Engineer: The target is a SnoaL-like protein from Herbihabitans rhizosphaerae.

Target sequence: MTAVRPPSPASAAPEERYLARWAVAWATGDAERCLAGHAATMAGEHTRYVQPLFHAARGERGLRTVGKLFALIPDLTAEIERWAVADGFAFVEFTLRGHLGGRPVAVRAVDRMTLDGEPLVERENYCDPLPVVLAVLVRPRVWPLLVRHRVRITPRPRR

Starting minibinder: MRRSQNAEALRDILRYFRRQERLRSRFIENGDPDDALFELARYYAYQYRQAREYLEQLVEQQS

In silico complex, binder last:
Amino acid sequence: MTAVRPPSPASAAPEERYLARWAVAWATGDAERCLAGHAATMAGEHTRYVQPLFHAARGERGLRTVGKLFALIPDLTAEIERWAVADGFAFVEFTLRGHLGGRPVAVRAVDRMTLDGEPLVERENYCDPLPVVLAVLVRPRVWPLLVRHRVRITPRPRR
Amino acid sequence: MRRSQNAEALRDILRYFRRQERLRSRFIENGDPDDALFELARYYAYQYRQAREYLEQLVEQQS
Repeated sequence: MTAVRPPSPASAAPEERYLARWAVAWATGDAERCLAGHAATMAGEHTRYVQPLFHAARGERGLRTVGKLFALIPDLTAEIERWAVADGFAFVEFTLRGHLGGRPVAVRAVDRMTLDGEPLVERENYCDPLPVVLAVLVRPRVWPLLVRHRVRITPRPRR
Repeated sequence: MRRSQNAEALRDILRYFRRQERLRSRFIENGDPDDALFELARYYAYQYRQAREYLEQLVEQQS
């Protein structure tokens, strides 16, 4: 069996075209290029990002929350494990990979997207943050980065 | 993507949420209630349950 079928940028399904752009952004391994790619997929400044550990935020502020991940893991990429689309929705299960304080980390996650055609209206991320939290706890050299980038975790973030 | 492949992918994603919910429940069962990681686990067990229930409805609608 070959690897999972990648979402096609030429698909007649707009939800699949969104996922193709999502995949391209996450494959860059570069904060600026990844965030620029995600910015290009937003329906507008009202686009809402919901994620563990941080309050939900809209537009540029929501993307800055993702930027905090790159401050800690500069080479972060995502690899699609599987994906599904429906009318107005996309789901992608993926693995985030990179290096935290020079050590490899991997986190399995799911994004649930609400789309207006192809553009993104809302993205809710579901992940187990525990592997990353534990990796940070045992690497004191990373702790100044948490302070510098104002990475404040919240046990019950507002959605 | 073919309809059957899409439904299979949804069921596999549902398994991810079920697994995460179970893992968080085990951590809570064995954890120290005053630990910051305990609060994190409790919050996410709730979130994974909500997501699981939602996906179960979608999978039923796809069948």

Analyst: All structures and outcomes here are model predictions, so experiments might show something different.

Engineer: What does Y43H+Q47K do in the first trial?

Analyst: It comes out far ahead in the prediction and becomes the current lead. In the binder's second helix, Gln47 hydrogen-bonds to target Arg159, whereas Lys47 forms a salt bridge with target Glu124 and lies against Tyr126. Binder Tyr43 packs on target Arg156 and Pro157, with a hydrogen bond to the latter's backbone; the smaller His43 rests on Pro155 instead. The new charge pair is a plausible source of the gain, though either replacement could contribute.

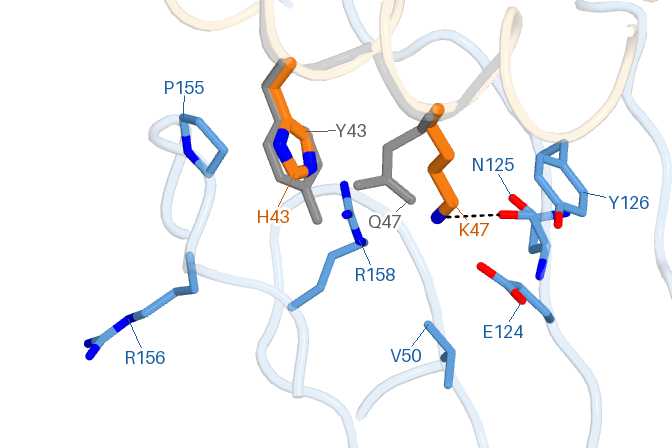
Y43H+Q47K near target Glu124, Tyr126 and Pro155, with old side chains gray, new ones orange and target residues blue. These views use one predicted model apiece and draw its polar contacts as dashes; only those that persist from model to model count as bonds in the text.

Engineer: And L23I+Y54M on that design?

Analyst: The prediction is about level, so the current lead stays. Neither leucine nor isoleucine at binder position 23 keeps steady contact with the target. Binder Tyr54 hydrogen-bonds to target Asp87 and packs against it and Phe89, while Met54 reaches Phe89, Phe91 and Arg112. Nonpolar packing may make up for the lost hydrogen bond.

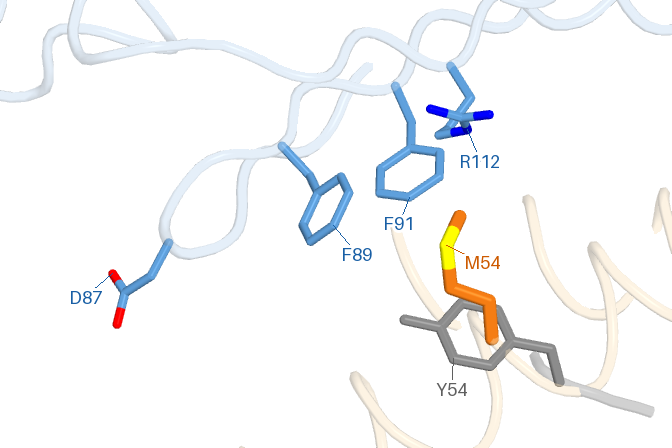
Y54M with target Asp87, Phe89, Phe91 and Arg112.

Engineer: How does R2E+A36Y fare?

Analyst: It is a poorer predicted binder and is dropped. Binder position 2, in the terminal loop, has no lasting target contact either way. Unlike Ala36, binder Tyr36 reaches target Pro155, but binder Leu40 and His43 lose that same proline. The ring may simply displace existing packing.

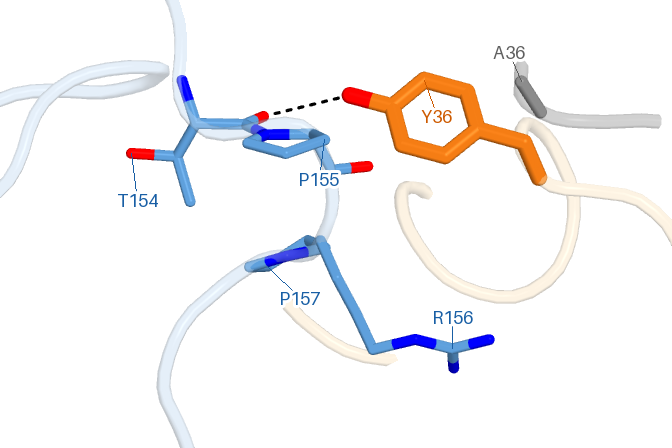
A36Y beside target Thr154, Pro155 and Arg156.

Engineer: What about Y16W+F17Y, in the first helix?

Analyst: The modelled interaction gets much weaker, and neither replacement is kept. Binder Tyr16 packs on target Glu93, Arg108, Ala109 and Val110 and hydrogen-bonds to the backbone of Arg108 and Tyr126. Trp16 keeps the packing but loses those bonds. Binder Tyr17 meets target Val110 and Tyr126 just as Phe17 does, but brings a hydroxyl to a largely nonpolar spot. Either change could be costly.

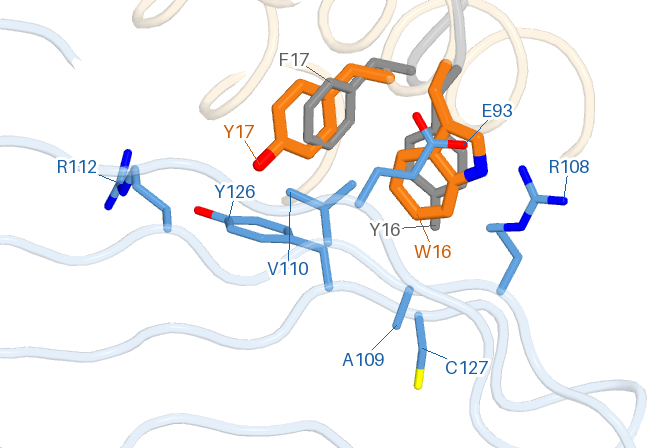
Y16W+F17Y among target Glu93, Arg108, Val110 and Tyr126.

Engineer: What happens with I13A+Y46F?

Analyst: It falls far behind in the prediction, and the model cannot place it reliably on the target. In the current lead, binder Ile13 sits against target Arg82, Trp83, Phe91 and Val110, while binder Tyr46 makes no consistent contact. Alanine probably leaves that hydrophobic patch unfilled, although an effect of Phe46 cannot be excluded.

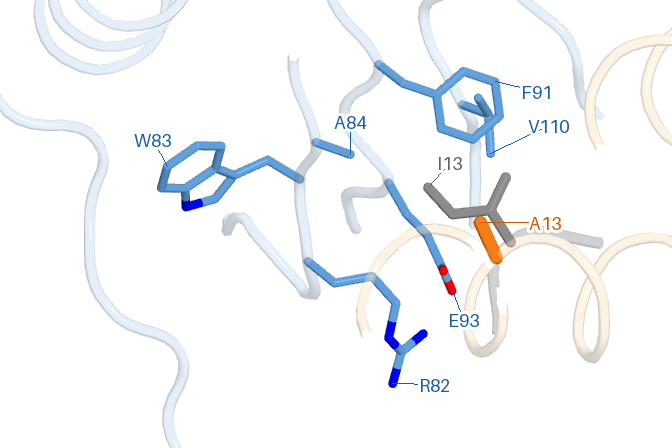
I13A with target Arg82, Trp83, Phe91 and Val110.

Engineer: And the trial with A9R+Y16F?

Analyst: That is a much poorer predicted binder. Binder Ala9 only grazes target Arg82, Trp83 and Ala84; Arg9 packs on Trp83. Binder Phe16 still covers target Arg108 to Val110 but loses Glu93 and the backbone hydrogen bonds. Farther away, binder Leu40 loses target Pro129, Leu130 and Pro155. The missing hydroxyl is a likely cause, though a bulky positive residue near target Arg82 might also hurt.

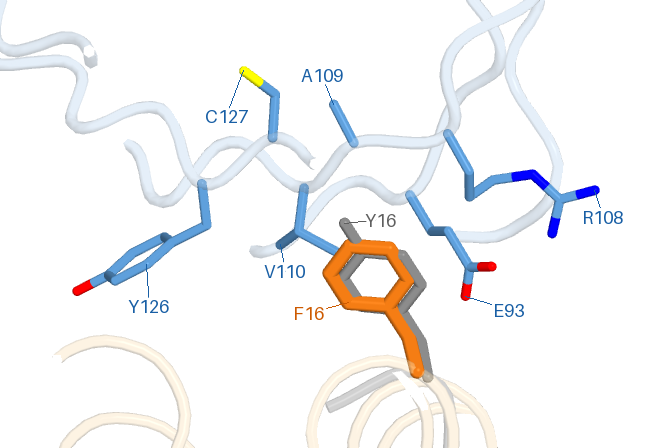
Y16F with target Glu93, Arg108, Val110 and Tyr126.

Engineer: How about I13V+F27L?

Analyst: The modelled interaction is far weaker, with no trustworthy binding arrangement. Valine shortens binder Ile13, which fills the patch around target Phe91 and Val110, and leucine replaces the ring of binder Phe27, which rests on target Leu130. Both stay hydrophobic, so size or shape may matter, but their effects cannot be separated.

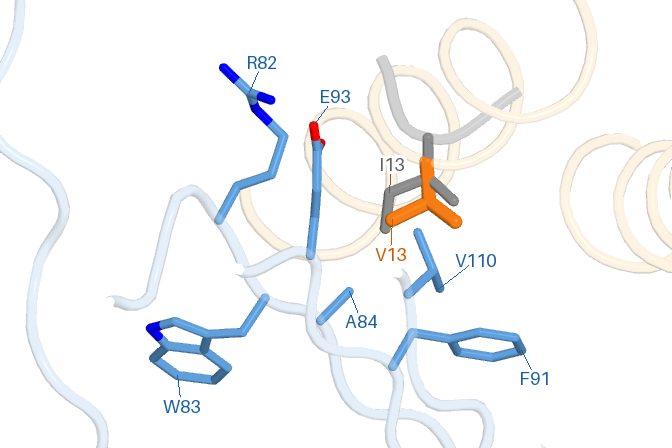
I13V near target Arg82, Trp83, Phe91 and Val110.

Engineer: What does F17Y+L40Y give?

Analyst: It also comes out far behind in the prediction. Binder Tyr17 again retains the contacts of Phe17 with target Val110 and Tyr126. Binder Leu40 fits among target Pro129, Leu130 and Pro155, whereas Tyr40 meets Thr154 and Pro155 and leaves the other two, perhaps because it is too bulky. F17Y has now appeared in two large losses, which casts suspicion on it without isolating it.

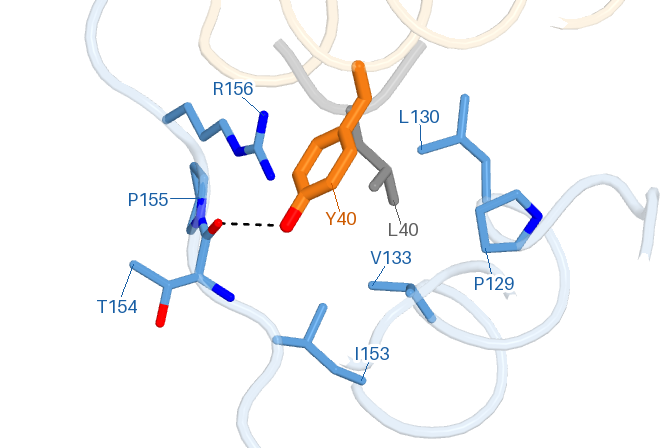
L40Y with target Pro129, Leu130, Thr154 and Pro155.

Engineer: And I13R+F17I?

Analyst: Predicted binding is much weaker, and the model finds no convincing placement, so the current lead stands. Binder Ile13 and Phe17 both cover target Val110, with Phe91 and Tyr126 on either side. Arginine would put a charge on this nonpolar surface near target Arg82, and isoleucine would remove the ring that meets Tyr126. Both look unfavorable, though that is inference from the earlier contacts.

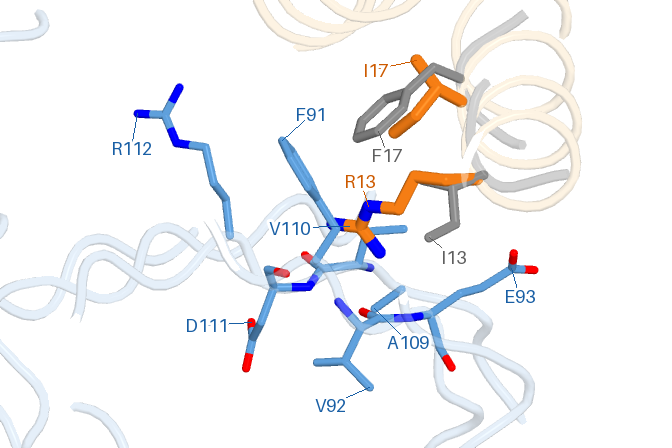
I13R+F17I laid onto the earlier design's pose, with target Phe91, Glu93, Val110 and Arg112.

Engineer: How does F27R+Y48F compare?

Analyst: It is a better predicted binder and takes over as the current lead. Binder Arg27 packs on target Leu130 as Phe27 does, so a ring is not essential there. Binder Tyr48 contacts target Asp128 and hydrogen-bonds to its backbone; Phe48 gives up that bond and lies along Tyr126, Cys127 and Asp128. Binder Tyr44 also regains a hydrogen bond to the backbone of target Leu53. Better seating of the ring could explain the gain, as could added positive charge near Asp128.

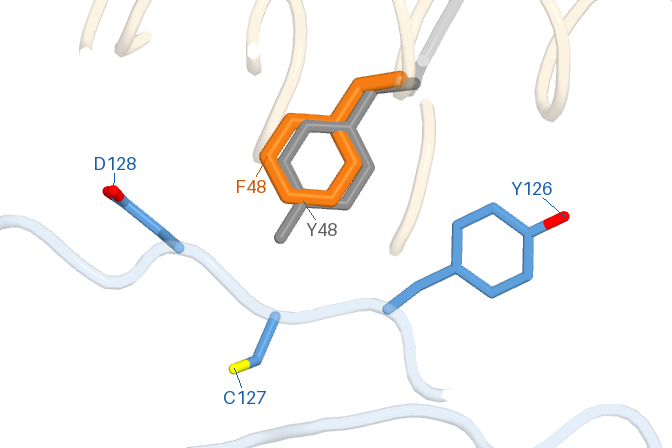
Y48F against target Tyr126, Cys127 and Asp128.

Engineer: What does R2E+A36Y do on this new background?

Analyst: The modelled interaction gets weaker again, so the pair is left out. Binder Glu2 now forms a salt bridge with target Arg5, and binder Tyr36 touches target Ile153, where the original residues have no steady partners. However, binder Leu37 loses target Leu134 and binder Leu40 loses Pro155. New contacts at the edge apparently do not repay disturbed packing.

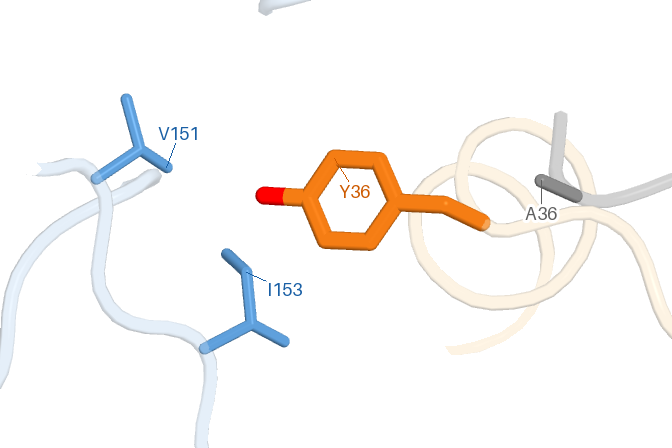
A36Y near target Val151 and Ile153.

Engineer: And R24H+Y54M?

Analyst: This pair comes out ahead in the prediction and becomes the current lead. Binder His24 stays against target Asp128 without the salt bridge of Arg24. Binder Met54 trades the contacts of Tyr54 with target Asp87 and Phe89 for Phe91 and Arg112, and binder Leu10 also reaches Phe91. In the resulting design, binder Arg27 pairs with Asp128, which may make Arg24 dispensable. Y54M brings no gain alongside L23I, so its benefit, if any, may depend on context.

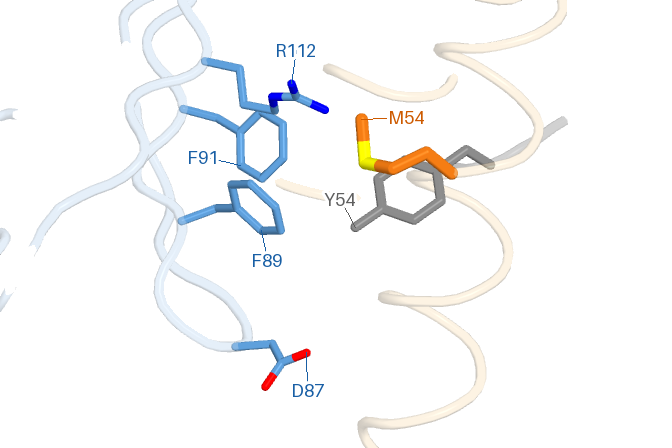
Y54M beside target Asp87, Phe89, Phe91 and Arg112.

Engineer: What about M1S+E39D?

Analyst: Predicted binding is essentially unchanged, and the current lead is retained. Binder Met1 packs on target Trp83 and makes a backbone hydrogen bond to target Glu16; Ser1 holds neither. Binder Glu39 forms a salt bridge with target Arg156, which the shorter Asp39 hardly reaches. These peripheral contacts seem to contribute little.

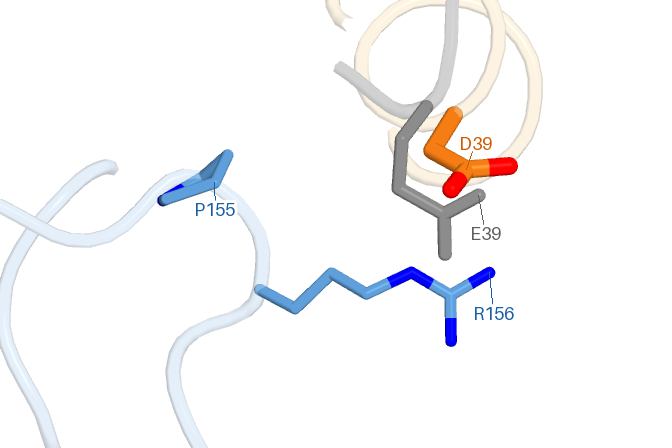
E39D with target Pro155 and Arg156.

Engineer: How does N6Q+Y44S turn out?

Analyst: It comes out about even in the prediction and is not adopted. Binder Gln6 preserves the contact of Asn6 with target Ala84 and its hydrogen bond to the Val85 backbone. Binder Tyr44 packs on target Pro52 and Pro129 and hydrogen-bonds to the Leu53 backbone, while Ser44 merely brushes Pro129. The contacts do not explain why that loss is tolerated.

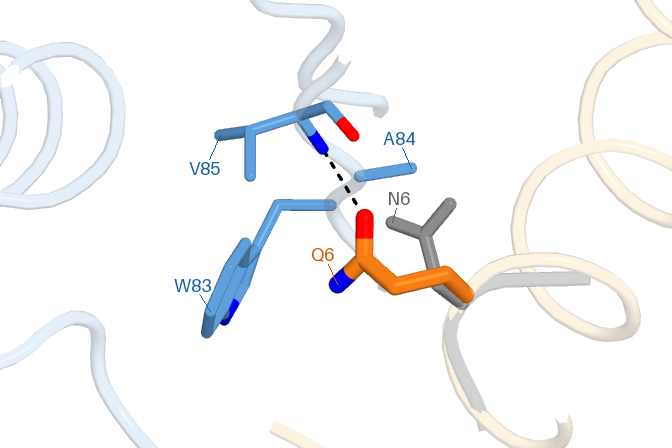
N6Q near target Trp83, Ala84 and Val85.

Engineer: And H43F+K47Y?

Analyst: The modelled interaction stays about as strong, so the current lead holds. Binder Phe43 adds target Arg156 to the Pro157 contact of His43. Binder Tyr47 replaces the Lys47 salt bridge with hydrogen bonds to target Glu124 and the Asn125 backbone, still lying on Tyr126. It also removes a positive charge near target Arg159. Reaching Glu124 and Tyr126 may matter more than carrying a charge.

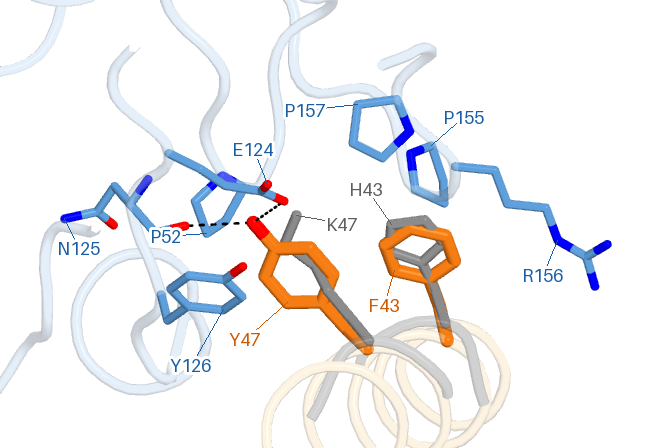
H43F+K47Y with target Glu124, Asn125, Tyr126, Arg156 and Pro157.

Engineer: What does M1S+A9S do?

Analyst: There is no appreciable change in predicted binding, and neither replacement is carried forward. Binder Ser1 again gives up the contacts of Met1 with target Glu16 and Trp83. Binder Ser9 adds a hydrogen bond to the Trp83 backbone, which Ala9 only skims. The effects may be small or may cancel.

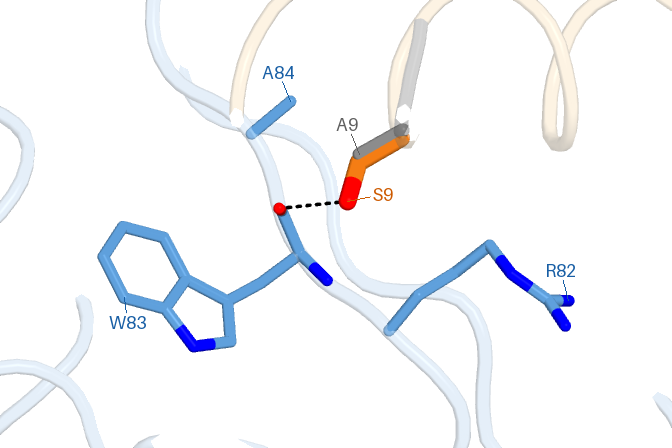
A9S with target Arg82, Trp83 and Ala84.

Engineer: Which design is best overall?

Analyst: The one carrying Y43H+Q47K, F27R+Y48F and R24H+Y54M. It is a far better predicted binder than the start, with a confidently modelled interface.

Final sequence: MRRSQNAEALRDILRYFRRQERLHSRRIENGDPDDALFELARHYAYKFRQAREMLEQLVEQQS

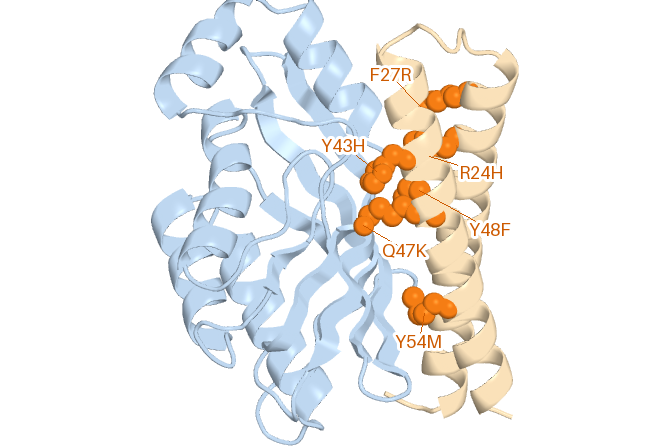
The final complex, with the target pale blue, the binder pale orange and side chains that differ from the start as orange spheres.

Engineer: So what does this target want from a binder?

Analyst: The predictions favor closely fitted hydrophobic residues across the target's strands, with polar partners nearby, although paired replacements leave individual roles uncertain. In the binder's first helix, that means Ile13 on target Phe91 and Val110, Phe17 on Val110 and Tyr126, and Tyr16 for both packing and backbone hydrogen bonds. Every trial altering one of these falls far behind in the prediction.

In the second helix, they favor binder Leu40 among target Pro129, Leu130 and Pro155, Phe48 on Tyr126, and nonpolar residues such as Met54, Leu55 and Leu58 around Phe91. Binder position 47 suits a long hydrogen-bond donor, lysine or tyrosine, that reaches target Glu124, and a binder arginine at 24 or 27 complements target Asp128. Binder positions 1, 6, 39, 43 and 44 appear more forgiving.

The predictions argue against shrinking or charging binder Ile13, removing the hydroxyl of Tyr16 or adding one to Phe17, and placing bulky rings at 36 or 40 that disturb the packing of the second helix.